The binder covers a surface of MobB, a molybdopterin-guanine dinucleotide biosynthesis protein from Secundilactobacillus, where the N-terminus, a helix end and neighbouring loops meet the C-terminal tail. The binder is a nanobody, numbered sequentially along its chain. All structures and binding changes here are computed, and none is measured.

Target: MATSFQIIGFKKSGKTAVTEEVTQILTQRGFNVSVFKHDRHRATMDKAGTDTDRFTNAGAENVILQSDSGLFLHRTASSPLDLTQIIQWLGREADLVLVEGYKMASFKKLVLLRPSDHRSDFMTVSNIVRFASLQDHPEADLVGQTAIVDWLINTLTKGENDD

Starting nanobody: QVQLVESGGGLVQAGGSLRLSCAASRRIFDDDAMAWFRQAPGKEREFVAKIRWGSGSTTYGDSVKGRFTISRDKGKNTVYLQMDSLKPEDTAVYYCAAYILITEGGIPYPSVYWGQGTQVTVSS

Each candidate is built on the best design so far and compared with it. Substituted residues belong to the binder, and the partners they touch belong to the target.

Problem: In CDR3, Y99 hydrogen-bonds to the target's R29 backbone and rests on G30 and F31, while S111 touches K158 and G159. Is binding impaired by Y99F with S111K?

Solution: Yes, it is predicted to be impaired, with no reliable placement. Phenylalanine lacks the bonding hydroxyl, and lysine may repel K158.

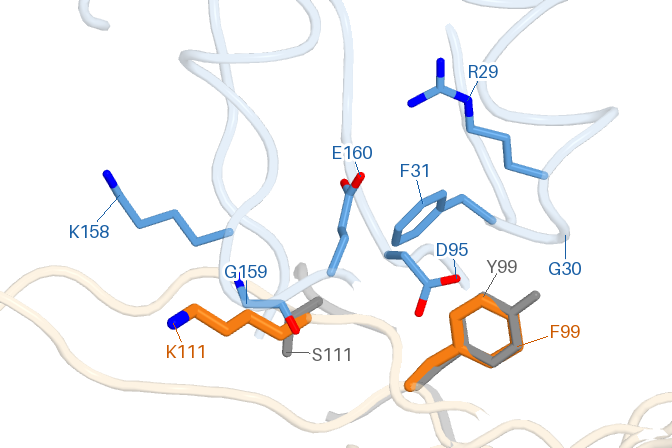
Y99F and S111K, laid onto the earlier pose near target R29, F31 and K158, with old side chains gray, new ones orange and target residues blue. Each close-up shows one of several predicted models, with close polar atoms joined by dashes; the text counts only contacts that most of the models share.

Problem: I102 in CDR3 only grazes G159, and S111 touches K158 and G159. Evaluate I102H with S111E: better binder, worse binder, or equivalent?

Solution: Worse binder, as predicted, and its position is uncertain. An acid near K158 looks sensible, so the contacts offer no explanation.

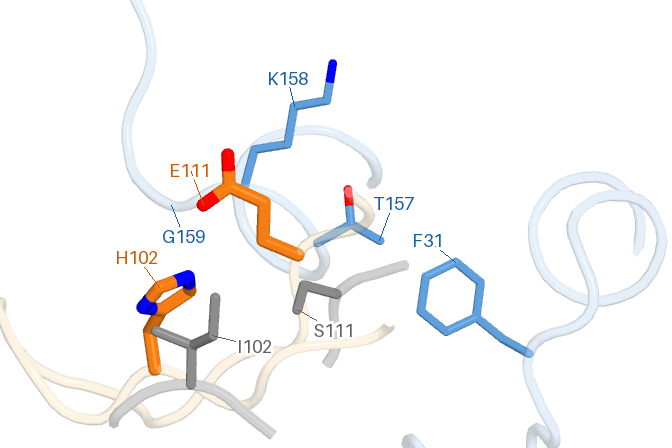
I102H and S111E near target K158 and G159.

Problem: Y109 in CDR3 and S111 both lean on K158. True or false: the Y109N, S111A variant would outperform the best design so far.

Solution: False, it is expected to underperform, without a settled pose. Smaller side chains may cover the tail less well.

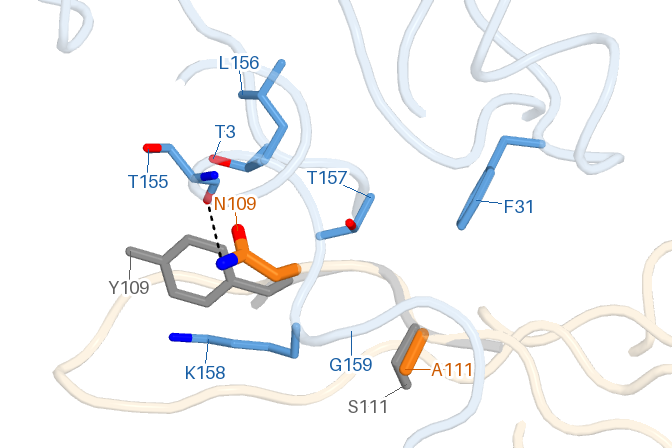
Y109N and S111A near target T157 and K158.

Problem: E104 in CDR3 forms a salt bridge with K158, which Y109 also touches. Is binding impaired by E104D with Y109F?

Solution: Yes, predicted binding weakens and the docking is uncertain. Both changes are conservative, but the shorter acid or the missing hydroxyl could matter.

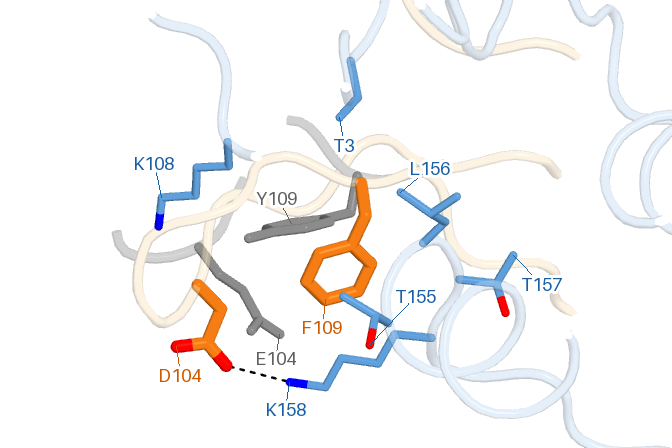
E104D and Y109F near target K158.

Problem: D31 in CDR1 hydrogen-bonds to the M1 backbone, and V112 in CDR3 touches the target's F31. Evaluate D31F with V112L: better, worse, or equivalent?

Solution: A worse binder is predicted, with no dependable pose. Phenylalanine's side chain cannot keep that bond, and leucine may crowd its site.

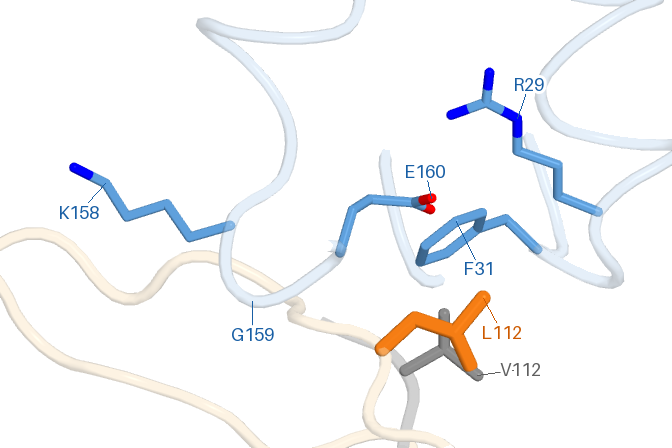
V112L near target F31.

Problem: K50 in CDR2 bonds to the G30 backbone and N32 and pairs with D95, while Y99 contacts R29, G30 and F31. True or false: K50Q with Y99I would outperform the best design so far.

Solution: False, it should underperform by prediction, and it finds no convincing placement. Losing the lysine's charge or the tyrosine's hydrogen bond could be responsible.

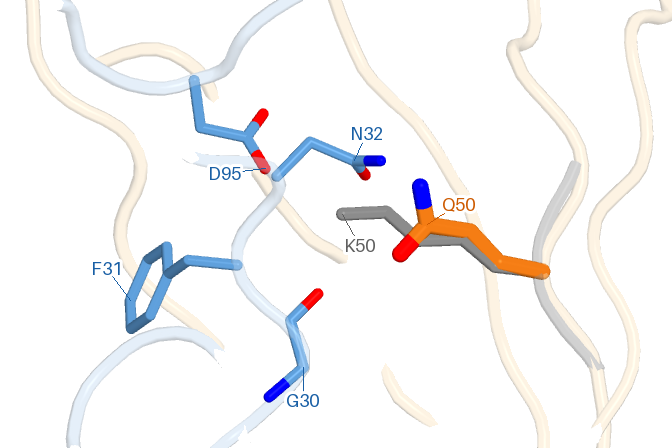
K50Q, laid onto the earlier pose, near target G30, N32 and D95.

Problem: The backbone of P108 in CDR3 hydrogen-bonds to T3, and S111 touches K158 and G159. Is binding impaired by P108S with S111E?

Solution: Yes, impaired in the prediction, which leaves the pose unresolved. Removing proline may loosen the loop, though the glutamate could also be the cause.

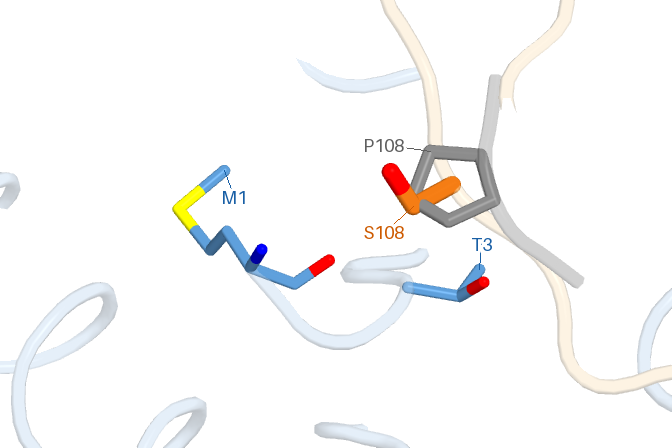
P108S near target M1 and T3.

Problem: Y99 bonds to the R29 backbone, and E104 pairs with K158. Evaluate Y99F with E104D: better, worse, or equivalent?

Solution: Worse, as computed, again without a trustworthy pose. Each substitution endangers a polar contact, but neither is tested alone.

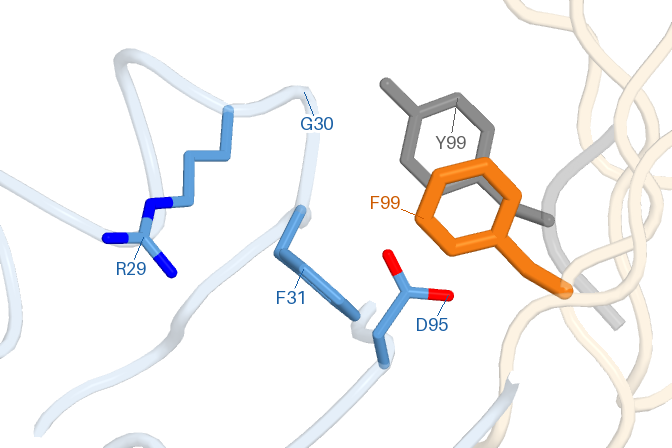
Y99F near target R29, G30 and F31.

Problem: P110 in CDR3 rests on the target's F31, D95 and T157 and shares a backbone hydrogen bond with K158, while V112 touches F31. True or false: P110I with V112T would outperform the best design so far.

Solution: True, it is predicted to outperform it, and both substitutions are carried forward. I110 lies against F31, D95 and L96 and bonds backbone to backbone with L156 and K158. T112 does likewise with K158 and E160. Unlike proline, isoleucine has a backbone NH, which may help CDR3 pair with the tail like a strand. The gain comes despite losing the binder's E104 salt bridge and P108 hydrogen bond.

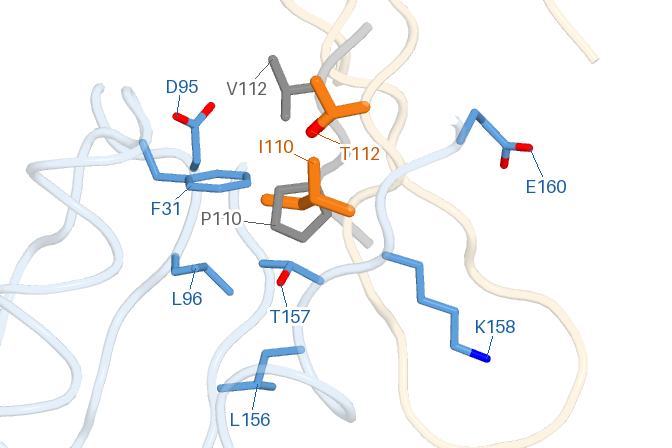
P110I and V112T near target F31, L96, L156, K158 and E160.

Problem: L101 in CDR3 touches T3, and S111 now hydrogen-bonds to E160 and the K158 backbone. Is binding impaired by L101R with S111E?

Solution: Not at all; predicted binding is enhanced, and both are kept. R101 touches A2 and hydrogen-bonds to T3 and the backbones of M1 and D95. E111 simply lies against K158, and T112 loses its backbone bond to E160. Arginine's long reach and hydrogen-bond donors plausibly outweigh the losses, although its effect is not isolated.

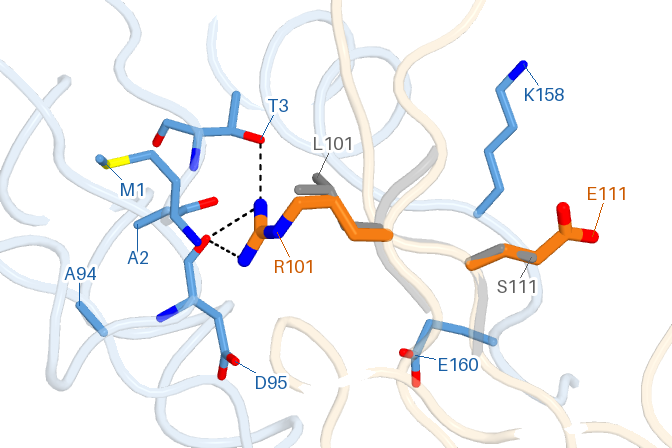
L101R and S111E near target M1, T3, D95 and K158.

Problem: A33 in CDR1 has no consistent contact, while I107 in CDR3 sits against F5, V129 and T155. Evaluate A33S with I107L: better, worse, or equivalent?

Solution: Worse binder, by prediction. S33 just brushes D95, and L107 keeps F5 and T155 but trades V129 for K108. Isoleucine's branching may fit this largely nonpolar patch better.

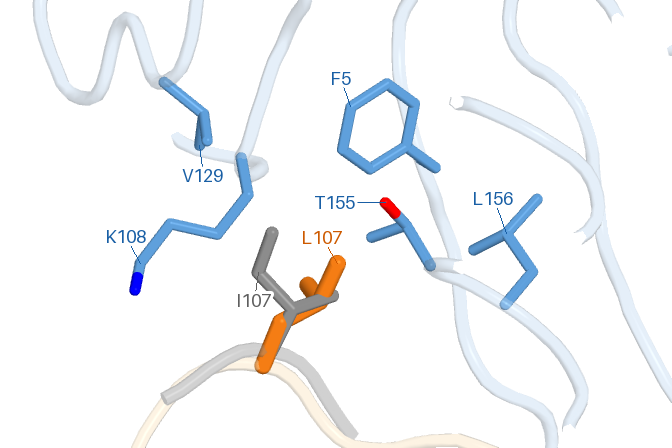
I107L near target F5, K108, V129 and T155.

Problem: S55 in CDR2 skims E93, and R101 bonds to M1, T3 and D95. True or false: S55H with R101E would outperform the best design so far.

Solution: False, it is predicted to underperform by far, with no credible pose. Glutamate cannot donate arginine's hydrogen bonds and may be repelled by D95.

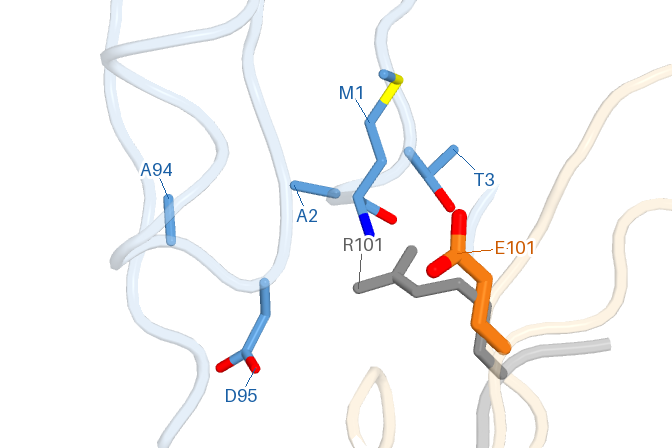
R101E near target M1, T3 and D95.

Problem: Y109 covers L156 and K158, while T112 bonds to E160 and the K158 backbone. Is binding impaired by Y109E with T112I?

Solution: Yes, severely in the prediction, and the placement becomes unreliable. Glutamate probably covers L156 poorly, and isoleucine has no hydroxyl to offer E160.

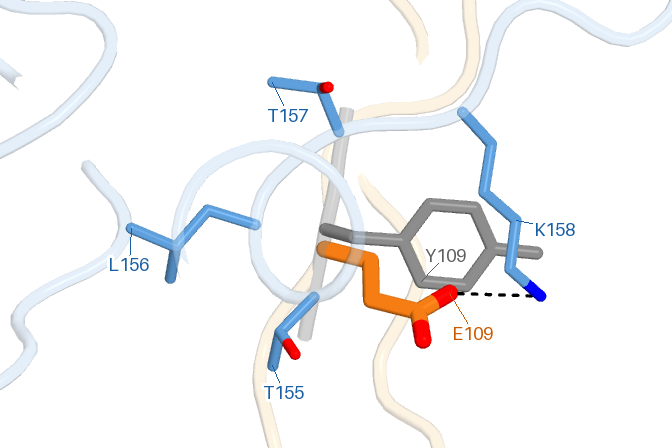
Y109E near target L156 and K158.

Problem: Y99 still bonds to the R29 backbone and rests on G30 and F31. Evaluate Y99R: better, worse, or equivalent?

Solution: A far better binder is predicted, and this lone substitution is carried forward. R99 keeps the R29 bond and F31 contact and adds a salt bridge with E160. Elsewhere, the binder's F47 meets R29 and G30, and its T59 bonds to N32. Arginine seems to preserve the hydrogen bond that phenylalanine and isoleucine cannot make, while also reaching the acidic tail.

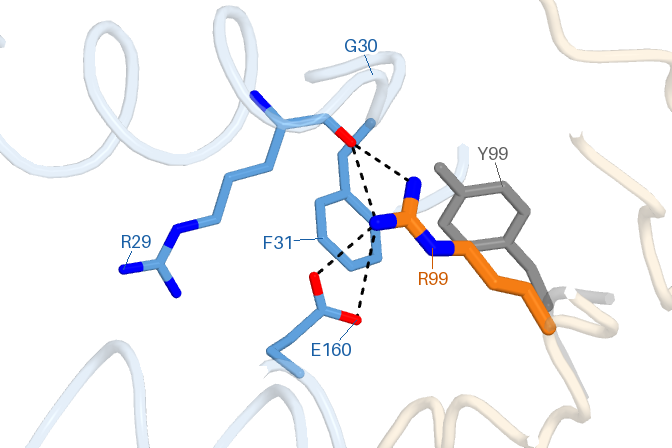
Y99R near target R29, F31 and E160.

Problem: Y109 covers L156 and K158, and I110 lies against F31, D95 and L96 while pairing with the tail's backbone. True or false: Y109D with I110R would outperform the best design so far.

Solution: False, it is expected to fall far short, with no firm pose. Charged side chains probably suit these partly nonpolar sites badly, even with opposite charges nearby.

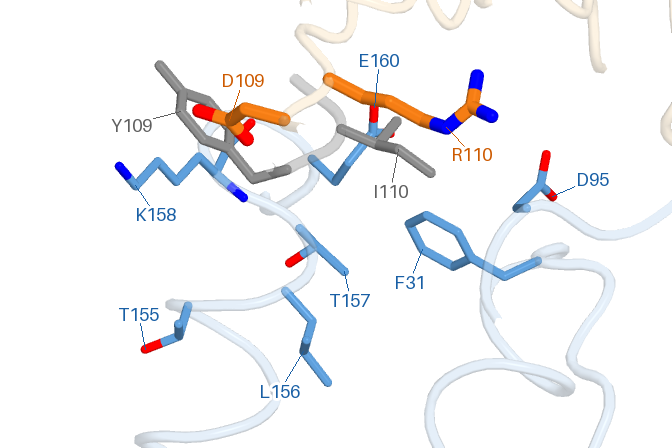
Y109D and I110R near target F31, D95, L156 and K158.

Problem: K50 bonds to G30 and N32 and pairs with D95, while Y109 covers L156 and K158. Is binding impaired by K50N with Y109L?

Solution: Yes, computed binding is weaker. N50 retains only a hydrogen bond to D95, L109 touches only L156, and the binder's T59 loses N32. Shorter side chains apparently cannot span the same partners, and new contacts from the binder's R45 and R52 do not compensate.

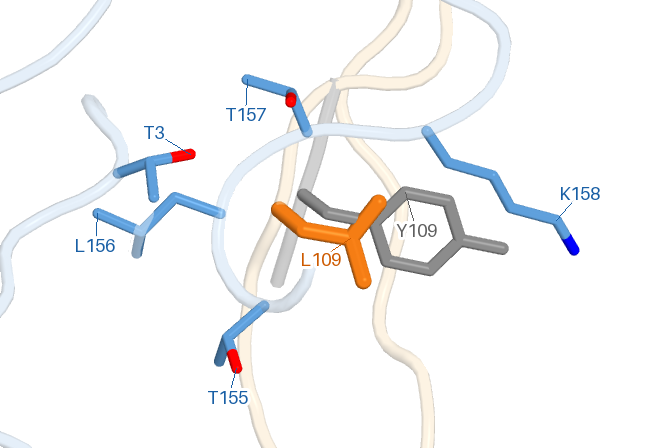
Y109L near target L156 and K158.

Problem: D31 hydrogen-bonds to the M1 backbone. Evaluate D31N: better, worse, or equivalent?

Solution: About equivalent, as predicted, so it is not adopted. N31 keeps the bond, suggesting that the charge matters little here.

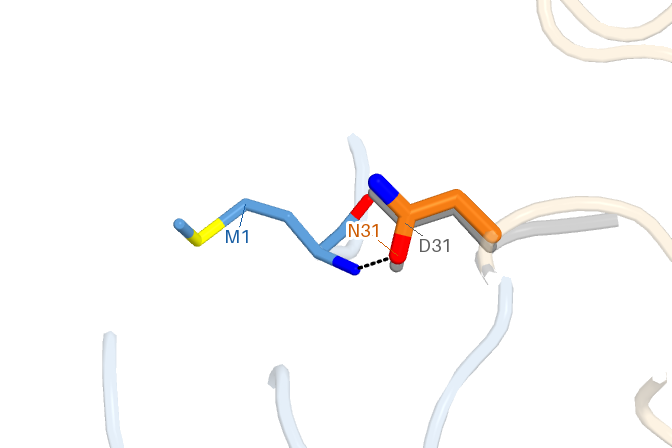
D31N near target M1.

The best design overall carries Y99R, L101R, P110I, S111E and V112T. It is predicted to bind far better than the start, and its modelled interface is confident.

Final nanobody: QVQLVESGGGLVQAGGSLRLSCAASRRIFDDDAMAWFRQAPGKEREFVAKIRWGSGSTTYGDSVKGRFTISRDKGKNTVYLQMDSLKPEDTAVYYCAARIRITEGGIPYIETYWGQGTQVTVSS

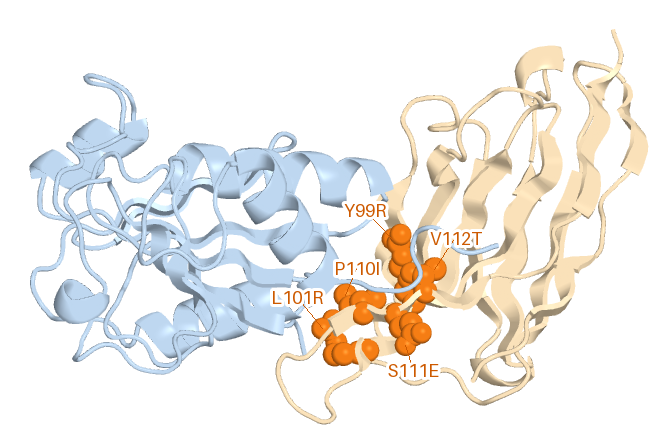
The final complex, with the target pale blue, the binder pale orange and the side chains changed from the start as orange spheres.

What does this target want? The predictions favor a CDR3 that pairs with the tail's backbone at L156 and K158, with nonpolar isoleucine at binder position 110 against target F31 and L96, and threonine at 112 bonding to E160. The clearest single gain is arginine at 99, linking target R29, F31 and E160. Arginine at 101 ties the target's N-terminus to its D95 loop.

They also favor keeping the binder's K50 and R52 paired with target D95, its I107 on the patch around F5, and its Y109 over L156 and K158. Binder position 31 accepts aspartate or asparagine. Avoid acids at 101 and 109, arginine at 110, and shorter neutral residues at 50, remembering that these warnings all come from paired substitutions.